# Shaping a Three-Helix Minibinder for Hypoxic Response Protein 1

The surface in play on Hypoxic response protein 1, here from Myxococcota, is built mostly from helices. Its middle is nonpolar, lined with leucine, valine, alanine and phenylalanine, while acidic and basic side chains ring the edges. A 75-residue minibinder covers it with three helices and the loop that follows the first.

Target sequence: MKRNVGAVCIREVTFGYAKEPILEIAKRMRENHVGAVVLVREDDGERYPVGIVTDRDIVVGAVASAPDELGSLVADDLVIRDLVSVHEDDSIDDALEVMRKYGVRRVPVVGDEGELVGILAVDDLVELFADRLAELAVLFSREQRIEREARP

Starting binder: MSELERLYERFRAEVGEGLFPMTLEEWREFFREAEEIAERNAGRLSDEEIMREIRAAGIRLAYRVLAREARRRGQ

Predicted starting complex, target first:
């Protein structure tokens, strides 16, 4: 049974709103120990992703580009691209293809109605992959040792 | 050689080809490195510590593969 995005994504998502000051977004990143904040709109008790702001966006798009405007910039001012997201039922392979295509290391994960379900990061996928590699390497080494010890 | 190649094919099917488009050469190099780590530390480190070292090598390989794919796509 293939793992899907929903099974591996982080479900506790740090979020914010398009009109929030970027300095409040940055404080939230520090407080929650995250490098990205998903921008949402709320409708009828559900949250829908409308953008994402990263620590790099703040550094490059505000601090470096418009330092005199830091106190007045809002999160939406840093969002210059259409949102890239993946569905919780997508295969991990399909999600990675989307992430590679658009050059993003993090994407919001959505459900059937487009509601925010989680966030997927390349680093989390790397850790999953490395766990599997190490398991297989140990198994292979044990099989080789057992065969050598069984020979006259 | 044939056994390591069969394991490579099973790994790709189990973990997903798109997640980690590792070449057979990279696979062979990783297993040689993993075996060296285990041999070098046998009797010095616990099995858990050895596994952690092999896992670290796997993380480094994963990032190299992702970087190679980004350059291939012109990213």
């Amino acid at each position: 049974m293939k793992r899907n995005v929903g099974a591996v994504c982080i479900r506790e998502v740090t979020f914010g709103y398009a009109k929030e000051p970027i300095l409040e977004i940055a404080k939230r990143m520090r407080e929650n120990h995250v490098g990205a904040v998903v921008l949402v709109r709320e409708d009828d008790g559900e949250r829908y992703p409308v953008g994402i702001v990263t620590d790099r966006d703040i550094v490059v798009g505000a601090v470096a580009s418009a330092p005199d405007e830091l106190g007045s910039l809002v999160a939406d001012d840093l969002v210059i691209r259409d949102l890239v997201s993946v569905h919780e039922d997508d295969s991990i392979d399909d999600a990675l293809e989307v992430m590679r295509k658009y050059g993003v290391r993090r994407v919001p994960v959505v459900g059937d109605e487009g509601e925010l379900v989680g966030i997927l990061a390349v680093d989390d996928l790397v850790e999953l992959f490395a766990d599997r590699l190490a398991e297989l390497a140990v198994l292979f080494s044990r099989e080789q040792r057992i065969e050598r010890e069984a020979r006259p | 050689m044939s056994e390591l190649e069969r394991l490579y094919e099973r790994f790709r099917a189990e973990v997903g080809e798109g997640l980690f488009p590792m070449t057979l050469e990279e696979w062979r190099e990783f297993f040689r490195e993993a075996e060296e780590i285990a041999e070098r530390n046998a009797g010095r480190l616990s099995d858990e510590e050895i596994m952690r070292e092999i896992r670290a090598a796997g993380i480094r390989l994963a990032y190299r593969v992702l970087a190679r794919e980004a350059r291939r796509r012109g990213q």

At the outset, binder Phe11, Phe30 and Phe31 lie over the target's nonpolar helix around Leu133 and Ala137. Binder Glu14 pairs with target Arg132, and binder Arg55 with target Glu127 and Asp131. Each trial swaps two binder residues in the template, the best design so far. Structures and binding changes alike are a prediction model's own judgment of each modelled interface, not measurements.

## Along the binder's helices

Trial 1 makes two swaps on helix 3, M51F and A62L. In the template, binder Met51 packs against target Ala134 and Val138, and Ala62 against Val126 and Phe129. In the presence of M51F and A62L, predicted binding to the target appears greatly enhanced, so both carry forward. Phe51 now rests on Ala134 and Glu135. Leu62 keeps its old partners and adds Ala130 and Leu133, probably because its side chain is larger and still nonpolar. The trial cannot divide the credit.

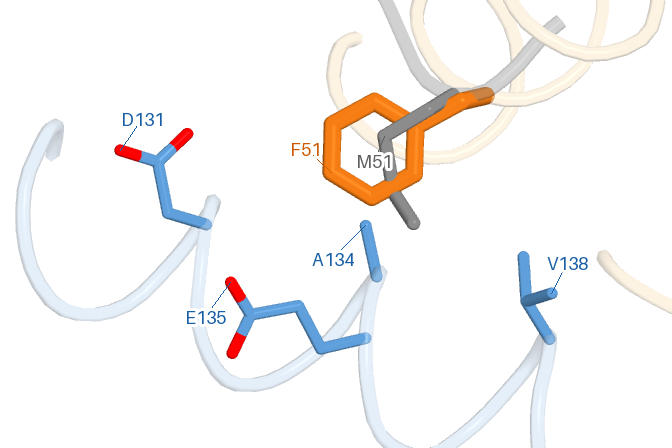
M51F on the binder, with the old side chain in gray, the new one in orange, and target residues Asp131, Ala134, Glu135 and Val138 in blue. Here and below, any dashes link polar atoms that lie close in one sampled model; only those that persist from model to model count as bonds in the text.

Trial 2 pairs E35N on helix 2 with Y63F on helix 3. Binder Glu35 only grazes target Ser141, Arg145 and Arg148; Tyr63 hydrogen-bonds to Asp123 and packs against Val126. Against the template, the pair likely loses on binding, and by a wide margin, so the template stands. Phe63 keeps Val126 but has no hydroxyl, so the bond to Asp123 goes. That may contribute, though it hardly accounts for so large a drop.

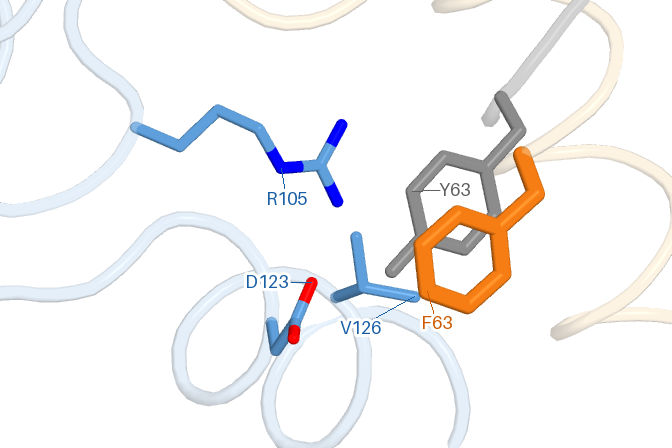
Y63F on the binder, beside target residues Arg105, Asp123 and Val126.

Trial 3 brings in two tryptophans, A13W on helix 1 and F30W on helix 2. Binder Ala13 has only slight contact with target Met1 and Lys2, while Phe30 packs against Leu133 and Ala137. Predicted affinity class for A13W with F30W: compromised. The template is kept. Trp13 gains Met1 and Trp30 holds both of Phe30's partners, so the contacts do not explain the loss; the bulk of the new rings may be hard to accommodate.

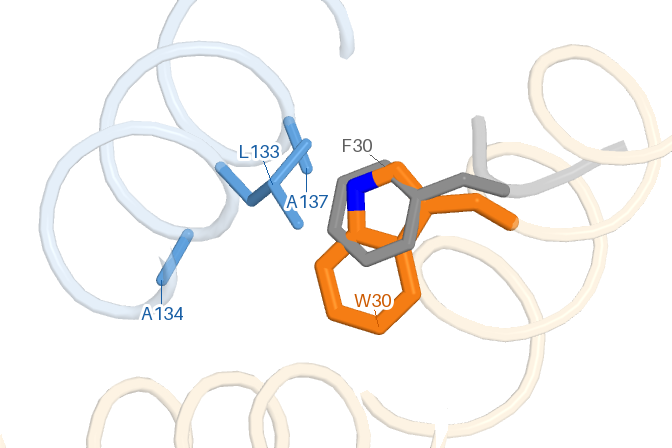
F30W on the binder, facing target residues Leu133, Ala134 and Ala137.

Trial 4 returns to helix 3 with Y63N and adds Q75W at the binder's last residue. Tyr63 still bonds to target Asp123 and packs against Val126, and the Gln75 side chain hydrogen-bonds to the backbone of Arg100. Y63N with Q75W: no real change in predicted binding, and the template stays. Asn63 merely brushes Val126, but Trp75 spreads over Arg100, Gly103 and Val122. That broad aromatic contact may offset what is lost at position 63.

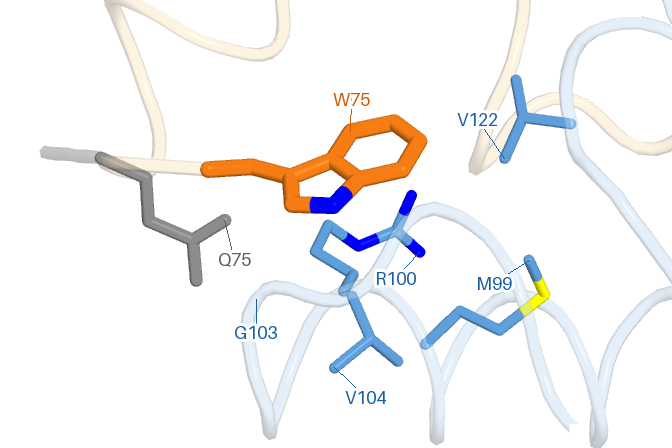
Q75W at the end of the binder, near target residues Met99, Arg100, Gly103, Val104 and Val122.

## The loop after helix 1 and its surroundings

Trial 5 swaps V15N at the end of helix 1 and L19A in the loop. Binder Val15 packs against target Phe129. Leu19 packs against Ile92, Leu96 and Phe129, and its backbone hydrogen-bonds to Asp93. The thing to know about this pair is that it is predicted to strengthen the interaction with the target, and it becomes the template. Asn15 stays on Phe129. Ala19 gives up Ile92 and Leu96, yet its backbone now reaches both Asp93 and Arg100. Binder Phe11 and Phe20 also gain nonpolar contacts, perhaps because the smaller Ala19 leaves them room.

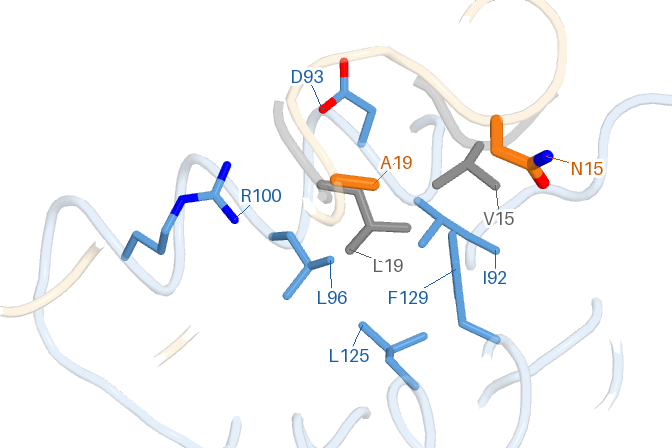
V15N and L19A on the binder, with target residues Ile92, Asp93, Leu96, Arg100, Leu125 and Phe129.

Trial 6 tries N15L on helix 1 and F30M on helix 2. Binder Asn15 sits on target Phe129, and Phe30 on Leu133 and Ala137. For the binder carrying both, the predicted association with the target is disfavored relative to the template, which remains in place. Leu15 adds Arg132, but Met30 loses Ala137 and binder Phe11 loses Phe129. Exchanging an aromatic ring for a flexible chain at position 30 may be part of the cost.

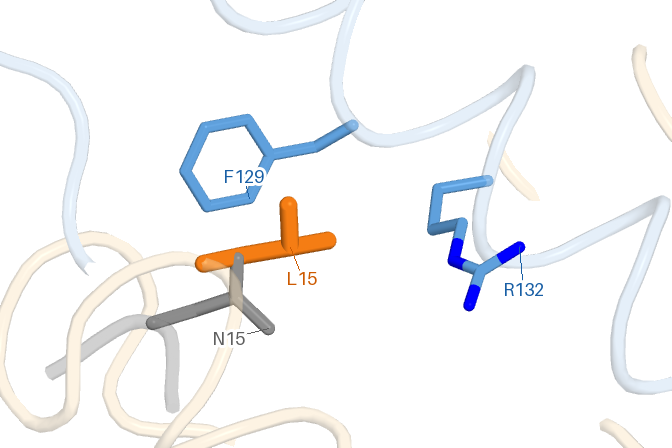
N15L on the binder, beside target residues Phe129 and Arg132.

Trial 7 combines F31L on helix 2 with E69K near the end of helix 3. Binder Phe31 packs against target Leu136, Ala137 and Phe140; Glu69 has no lasting partner. In the presence of F31L and E69K, predicted binding appears enhanced, and the pair joins the template. Leu31 gives up Leu136, while Lys69 forms a salt bridge with Asp93. Binder Glu17 also pairs with target Lys2, though the loop's backbone bonds to Asp93 disappear. The new opposite-charge pairs plausibly help, but neither swap was tested alone.

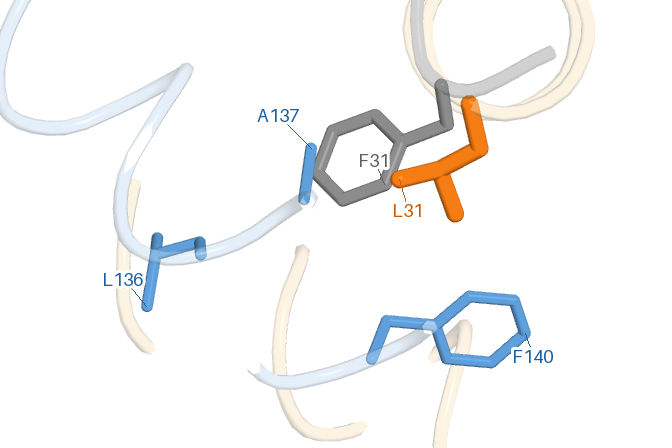
F31L on the binder, facing target residues Leu136, Ala137 and Phe140.

Trial 8 places R6K and E14T on helix 1. Binder Arg6 has no settled contact, whereas Glu14 forms a salt bridge with target Arg132. Against the template, R6K with E14T likely loses on binding, heavily, and is dropped. Lys6 is equally idle. Thr14 just skims Met1 and Arg3, and Glu17 lets go of Lys2. An uncharged threonine cannot replace glutamate's pairing with Arg132, which is the likeliest reason.

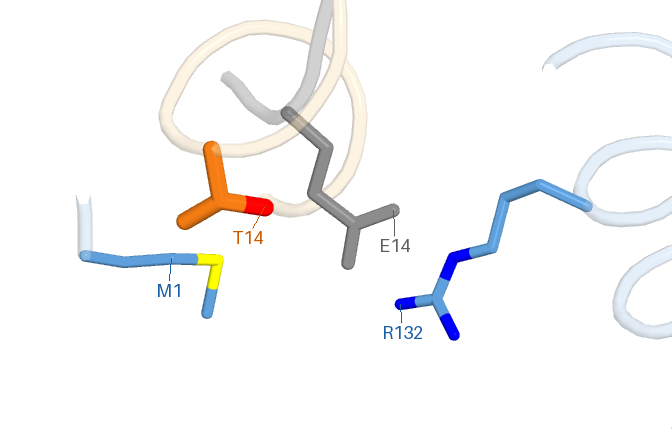
E14T on the binder, near target residues Met1 and Arg132.

Trial 9 changes adjacent loop residues, A19D and F20Y. Binder Ala19 packs against target Ile92 and Asp93, and Phe20 against Leu125, Val126 and Phe129. Predicted affinity class for A19D with F20Y: severely compromised. The template holds. The model does not settle on a reliable placement, so no new contacts can be read. An acid beside Asp93 would probably be repelled.

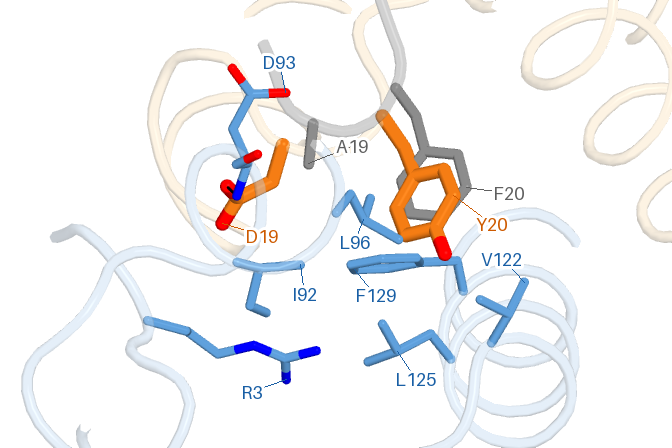
A19D and F20Y on the binder, among target residues Arg3, Ile92, Asp93, Leu96, Val122, Leu125 and Phe129.

Trial 10 takes E3K near the start of helix 1 and G16Y where the loop begins. Binder Glu3 packs against target Phe140 with Glu143, another acid, nearby; Gly16 lightly meets Asp93. E3K with G16Y: a worse binder by prediction, and not adopted. Lys3 finds a salt bridge with Glu147 and Tyr16 settles on Phe129, but binder Glu17 loses its salt bridge to Lys2. That lost pair may outweigh the gains.

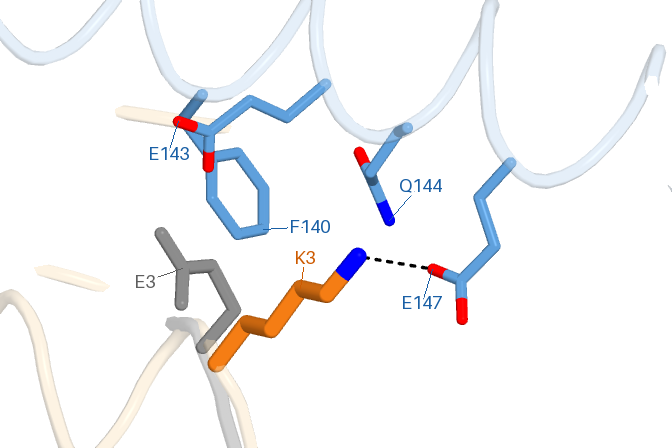
E3K on the binder, with target residues Phe140, Glu143, Gln144 and Glu147.

Trial 11 swaps E17T and F20A, both in the loop. Binder Glu17 forms its salt bridge with target Lys2, and Phe20 covers Leu125, Val126 and Phe129. The thing to know about E17T with F20A is that it is predicted to weaken the interaction with the target severely, so the template persists. Thr17 has only a faint contact with Asp93, and Ala20 reaches nothing. Losing a large nonpolar side chain from a nonpolar site is a likely cause, alongside the lost charge pair.

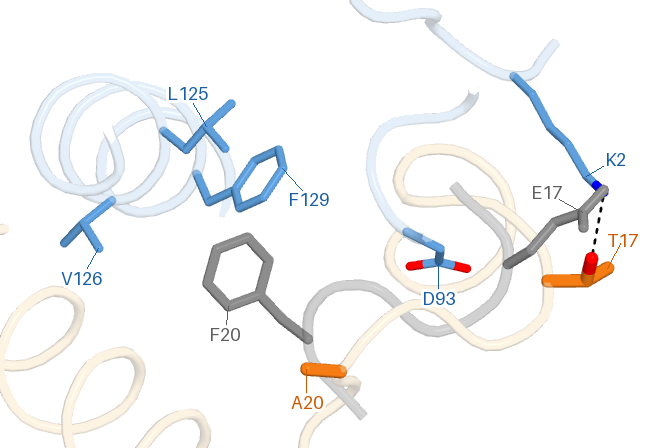
E17T and F20A on the binder, with target residues Lys2, Asp93, Leu125, Val126 and Phe129.

## Nonpolar contacts and the charged rim

Trial 12 puts L61F and L66R on helix 3. Binder Leu61 lightly meets target Leu133; Leu66 does the same with Leu96, Val122 and Val126. For the binder carrying both, the predicted association is strongly disfavored relative to the template, which is retained. Phe61 packs more firmly on Leu133 and Arg66 on Val122. Arg66, however, brings a charge among nonpolar side chains, a probable penalty.

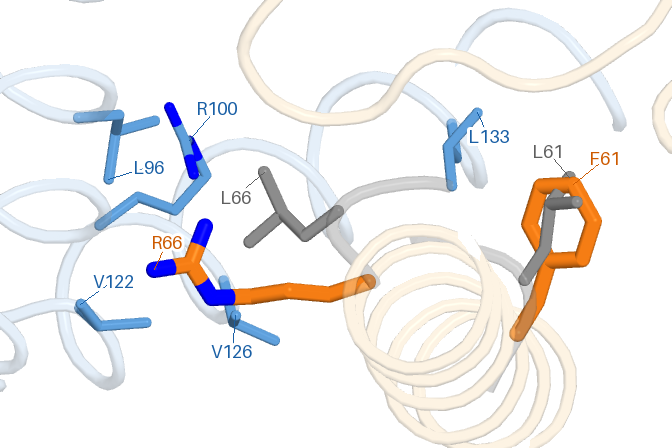
L61F and L66R on the binder, near target residues Leu96, Arg100, Val122, Val126 and Leu133.

Trial 13 joins E14K on helix 1 to Y63F on helix 3. Glu14 holds target Arg132 by a salt bridge, and Tyr63 bonds to Asp123 while packing against Val126. In the presence of E14K and Y63F, predicted binding appears greatly diminished, and the template is unchanged. The modelled placement is too uncertain to yield contacts. Lysine at 14 would set positive charge against Arg132, a likely source of repulsion.

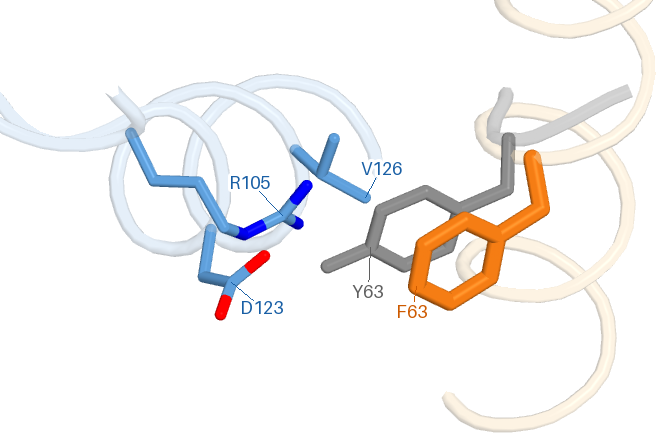
Y63F laid onto the earlier design's pose, with target residues Arg105, Asp123 and Val126.

Trial 14 tests E3D on helix 1 with K69I on helix 3. Binder Glu3 packs against target Phe140, close to the acid Glu143, and Lys69 forms its salt bridge with Asp93. Against the template, the pair likely loses on binding by a large margin and goes no further. Asp3 drops Phe140 and sits near another acid, Glu147; Ile69 moves onto Arg100. Ile69 cannot pair with Asp93, which probably matters.

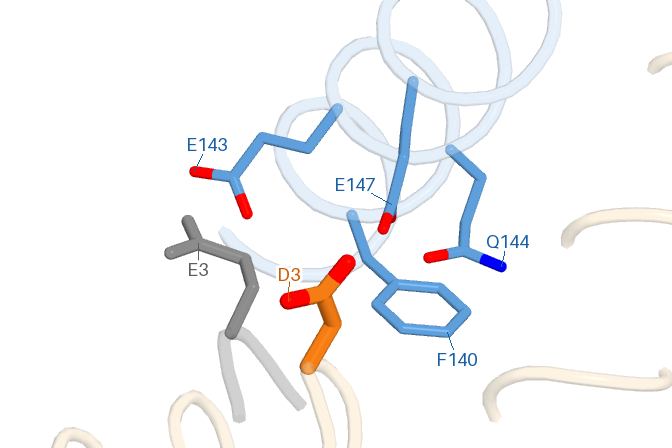
E3D on the binder, beside target residues Phe140, Glu143, Gln144 and Glu147.

Trial 15 combines E14T on helix 1 with A19I in the loop. Glu14 still pairs with target Arg132, and Ala19 packs against Ile92 and Asp93. Predicted affinity class for E14T with A19I: badly compromised. The template survives. Thr14 hardly meets Arg132, while Ile19 covers Ile92 and Phe129. The extra nonpolar contact evidently does not make up for the missing salt bridge, the likeliest loss.

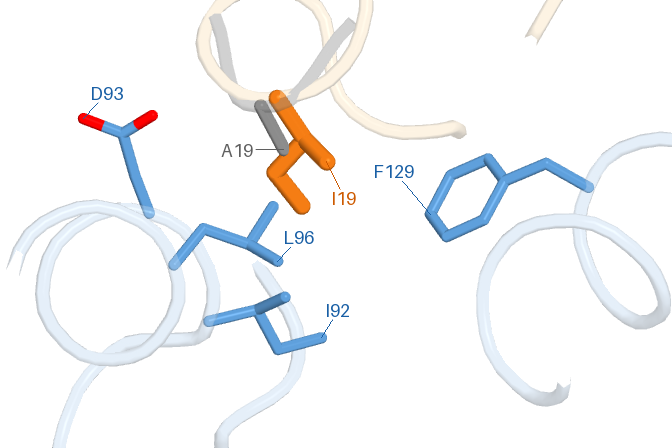
A19I on the binder, with target residues Ile92, Asp93, Leu96 and Phe129.

Trial 16 swaps R10Q on helix 1 and F51L on helix 3. Binder Arg10 lies near target Arg132, positive beside positive, and Phe51 packs against Ala134 and Glu135. R10Q with F51L: about the same predicted binding, so the template keeps its place. Gln10 has slight contact with Arg132 and Leu136, and Leu51 retains only Ala134. Relief of charge repulsion may balance the smaller contact at 51.

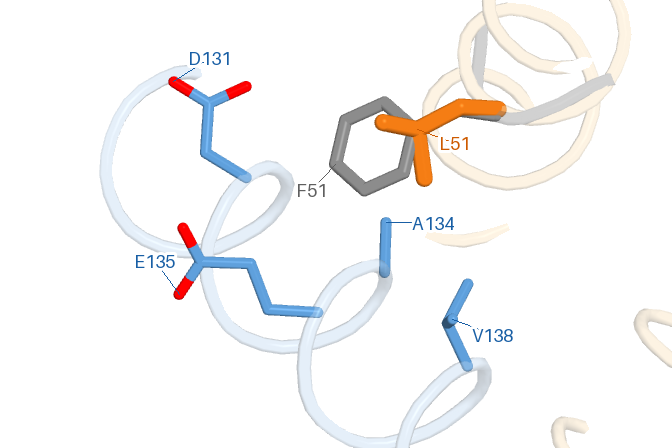
F51L on the binder, near target residues Asp131, Ala134, Glu135 and Val138.

Trial 17 pairs F20Y in the loop with I54K on helix 3. Binder Phe20 covers target Leu125, Val126 and Phe129, and Ile54 packs against Ala134. The thing to know about F20Y with I54K is that it is predicted to weaken the interaction with the target drastically; the template is untouched. Again the modelled pose is too unsure to read. Both swaps add polarity where the template makes nonpolar contact, a plausible reason.

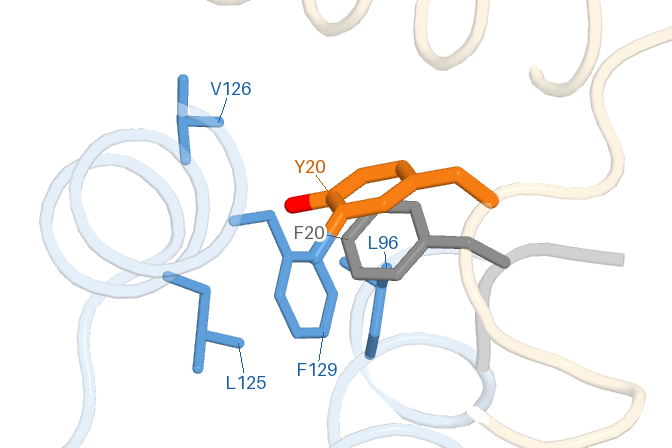
F20Y on the binder, facing target residues Leu96, Leu125, Val126 and Phe129.

Trial 18 makes R10K on helix 1 and A70S on helix 3. Arg10 sits near target Arg132, and Ala70 packs against Arg100. For the binder carrying both, the predicted association is disfavored relative to the template, which is kept. Lys10 gains Leu136 but stays close to Arg132, and Ser70 remains on Arg100. Elsewhere, binder Arg73 loses its salt bridge with Asp93, a likely contributor.

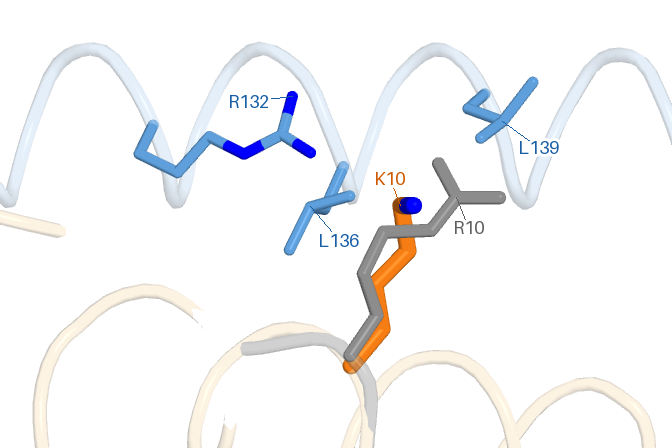
R10K on the binder, with target residues Arg132, Leu136 and Leu139.

The best design overall is the template set in trial 7, carrying V15N, L19A, F31L, M51F, A62L and E69K. Its predicted binding is far better than the starting binder's.

Final binder: MSELERLYERFRAENGEGAFPMTLEEWREFLREAEEIAERNAGRLSDEEIFREIRAAGIRLLYRVLARKARRRGQ

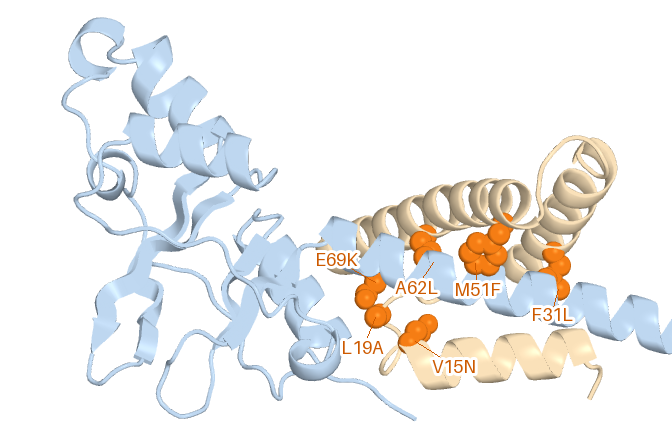
The whole final complex, target in pale blue and binder in pale orange, with the side chains that differ from the start shown as orange spheres.

## What this target wants from a binder

The predictions favor a large, purely nonpolar ring at binder position 20, over target Leu125, Val126 and Phe129. Tyrosine and alanine there both appear in heavily losing pairs. They also favor glutamate at 14, opposite target Arg132: threonine and lysine fare badly, though always with a second swap.

Position 19 seems to suit a small nonpolar residue. Alanine arrived in a gain, while aspartate and isoleucine came with large losses. Asparagine at 15 looks preferable to leucine, with the same doubt about partners. At 30, phenylalanine outlasts both tryptophan and methionine.

On helix 3, leucine at 62 offers broad nonpolar contact, while phenylalanine and leucine at 51 may be interchangeable. Lysine at 69 suits target Asp93. Tyrosine at 63 is the safer choice over phenylalanine, although asparagine tied when Trp75 came with it. Binder Arg55 and Arg73 pair with target acids and look worth keeping, but neither was tested.

What to avoid follows from charge and polarity: acids beside target Asp93, added positive charge beside Arg132, and charged side chains facing the nonpolar middle. Since every trial changed two residues, these remain modelled tendencies, best checked one swap at a time.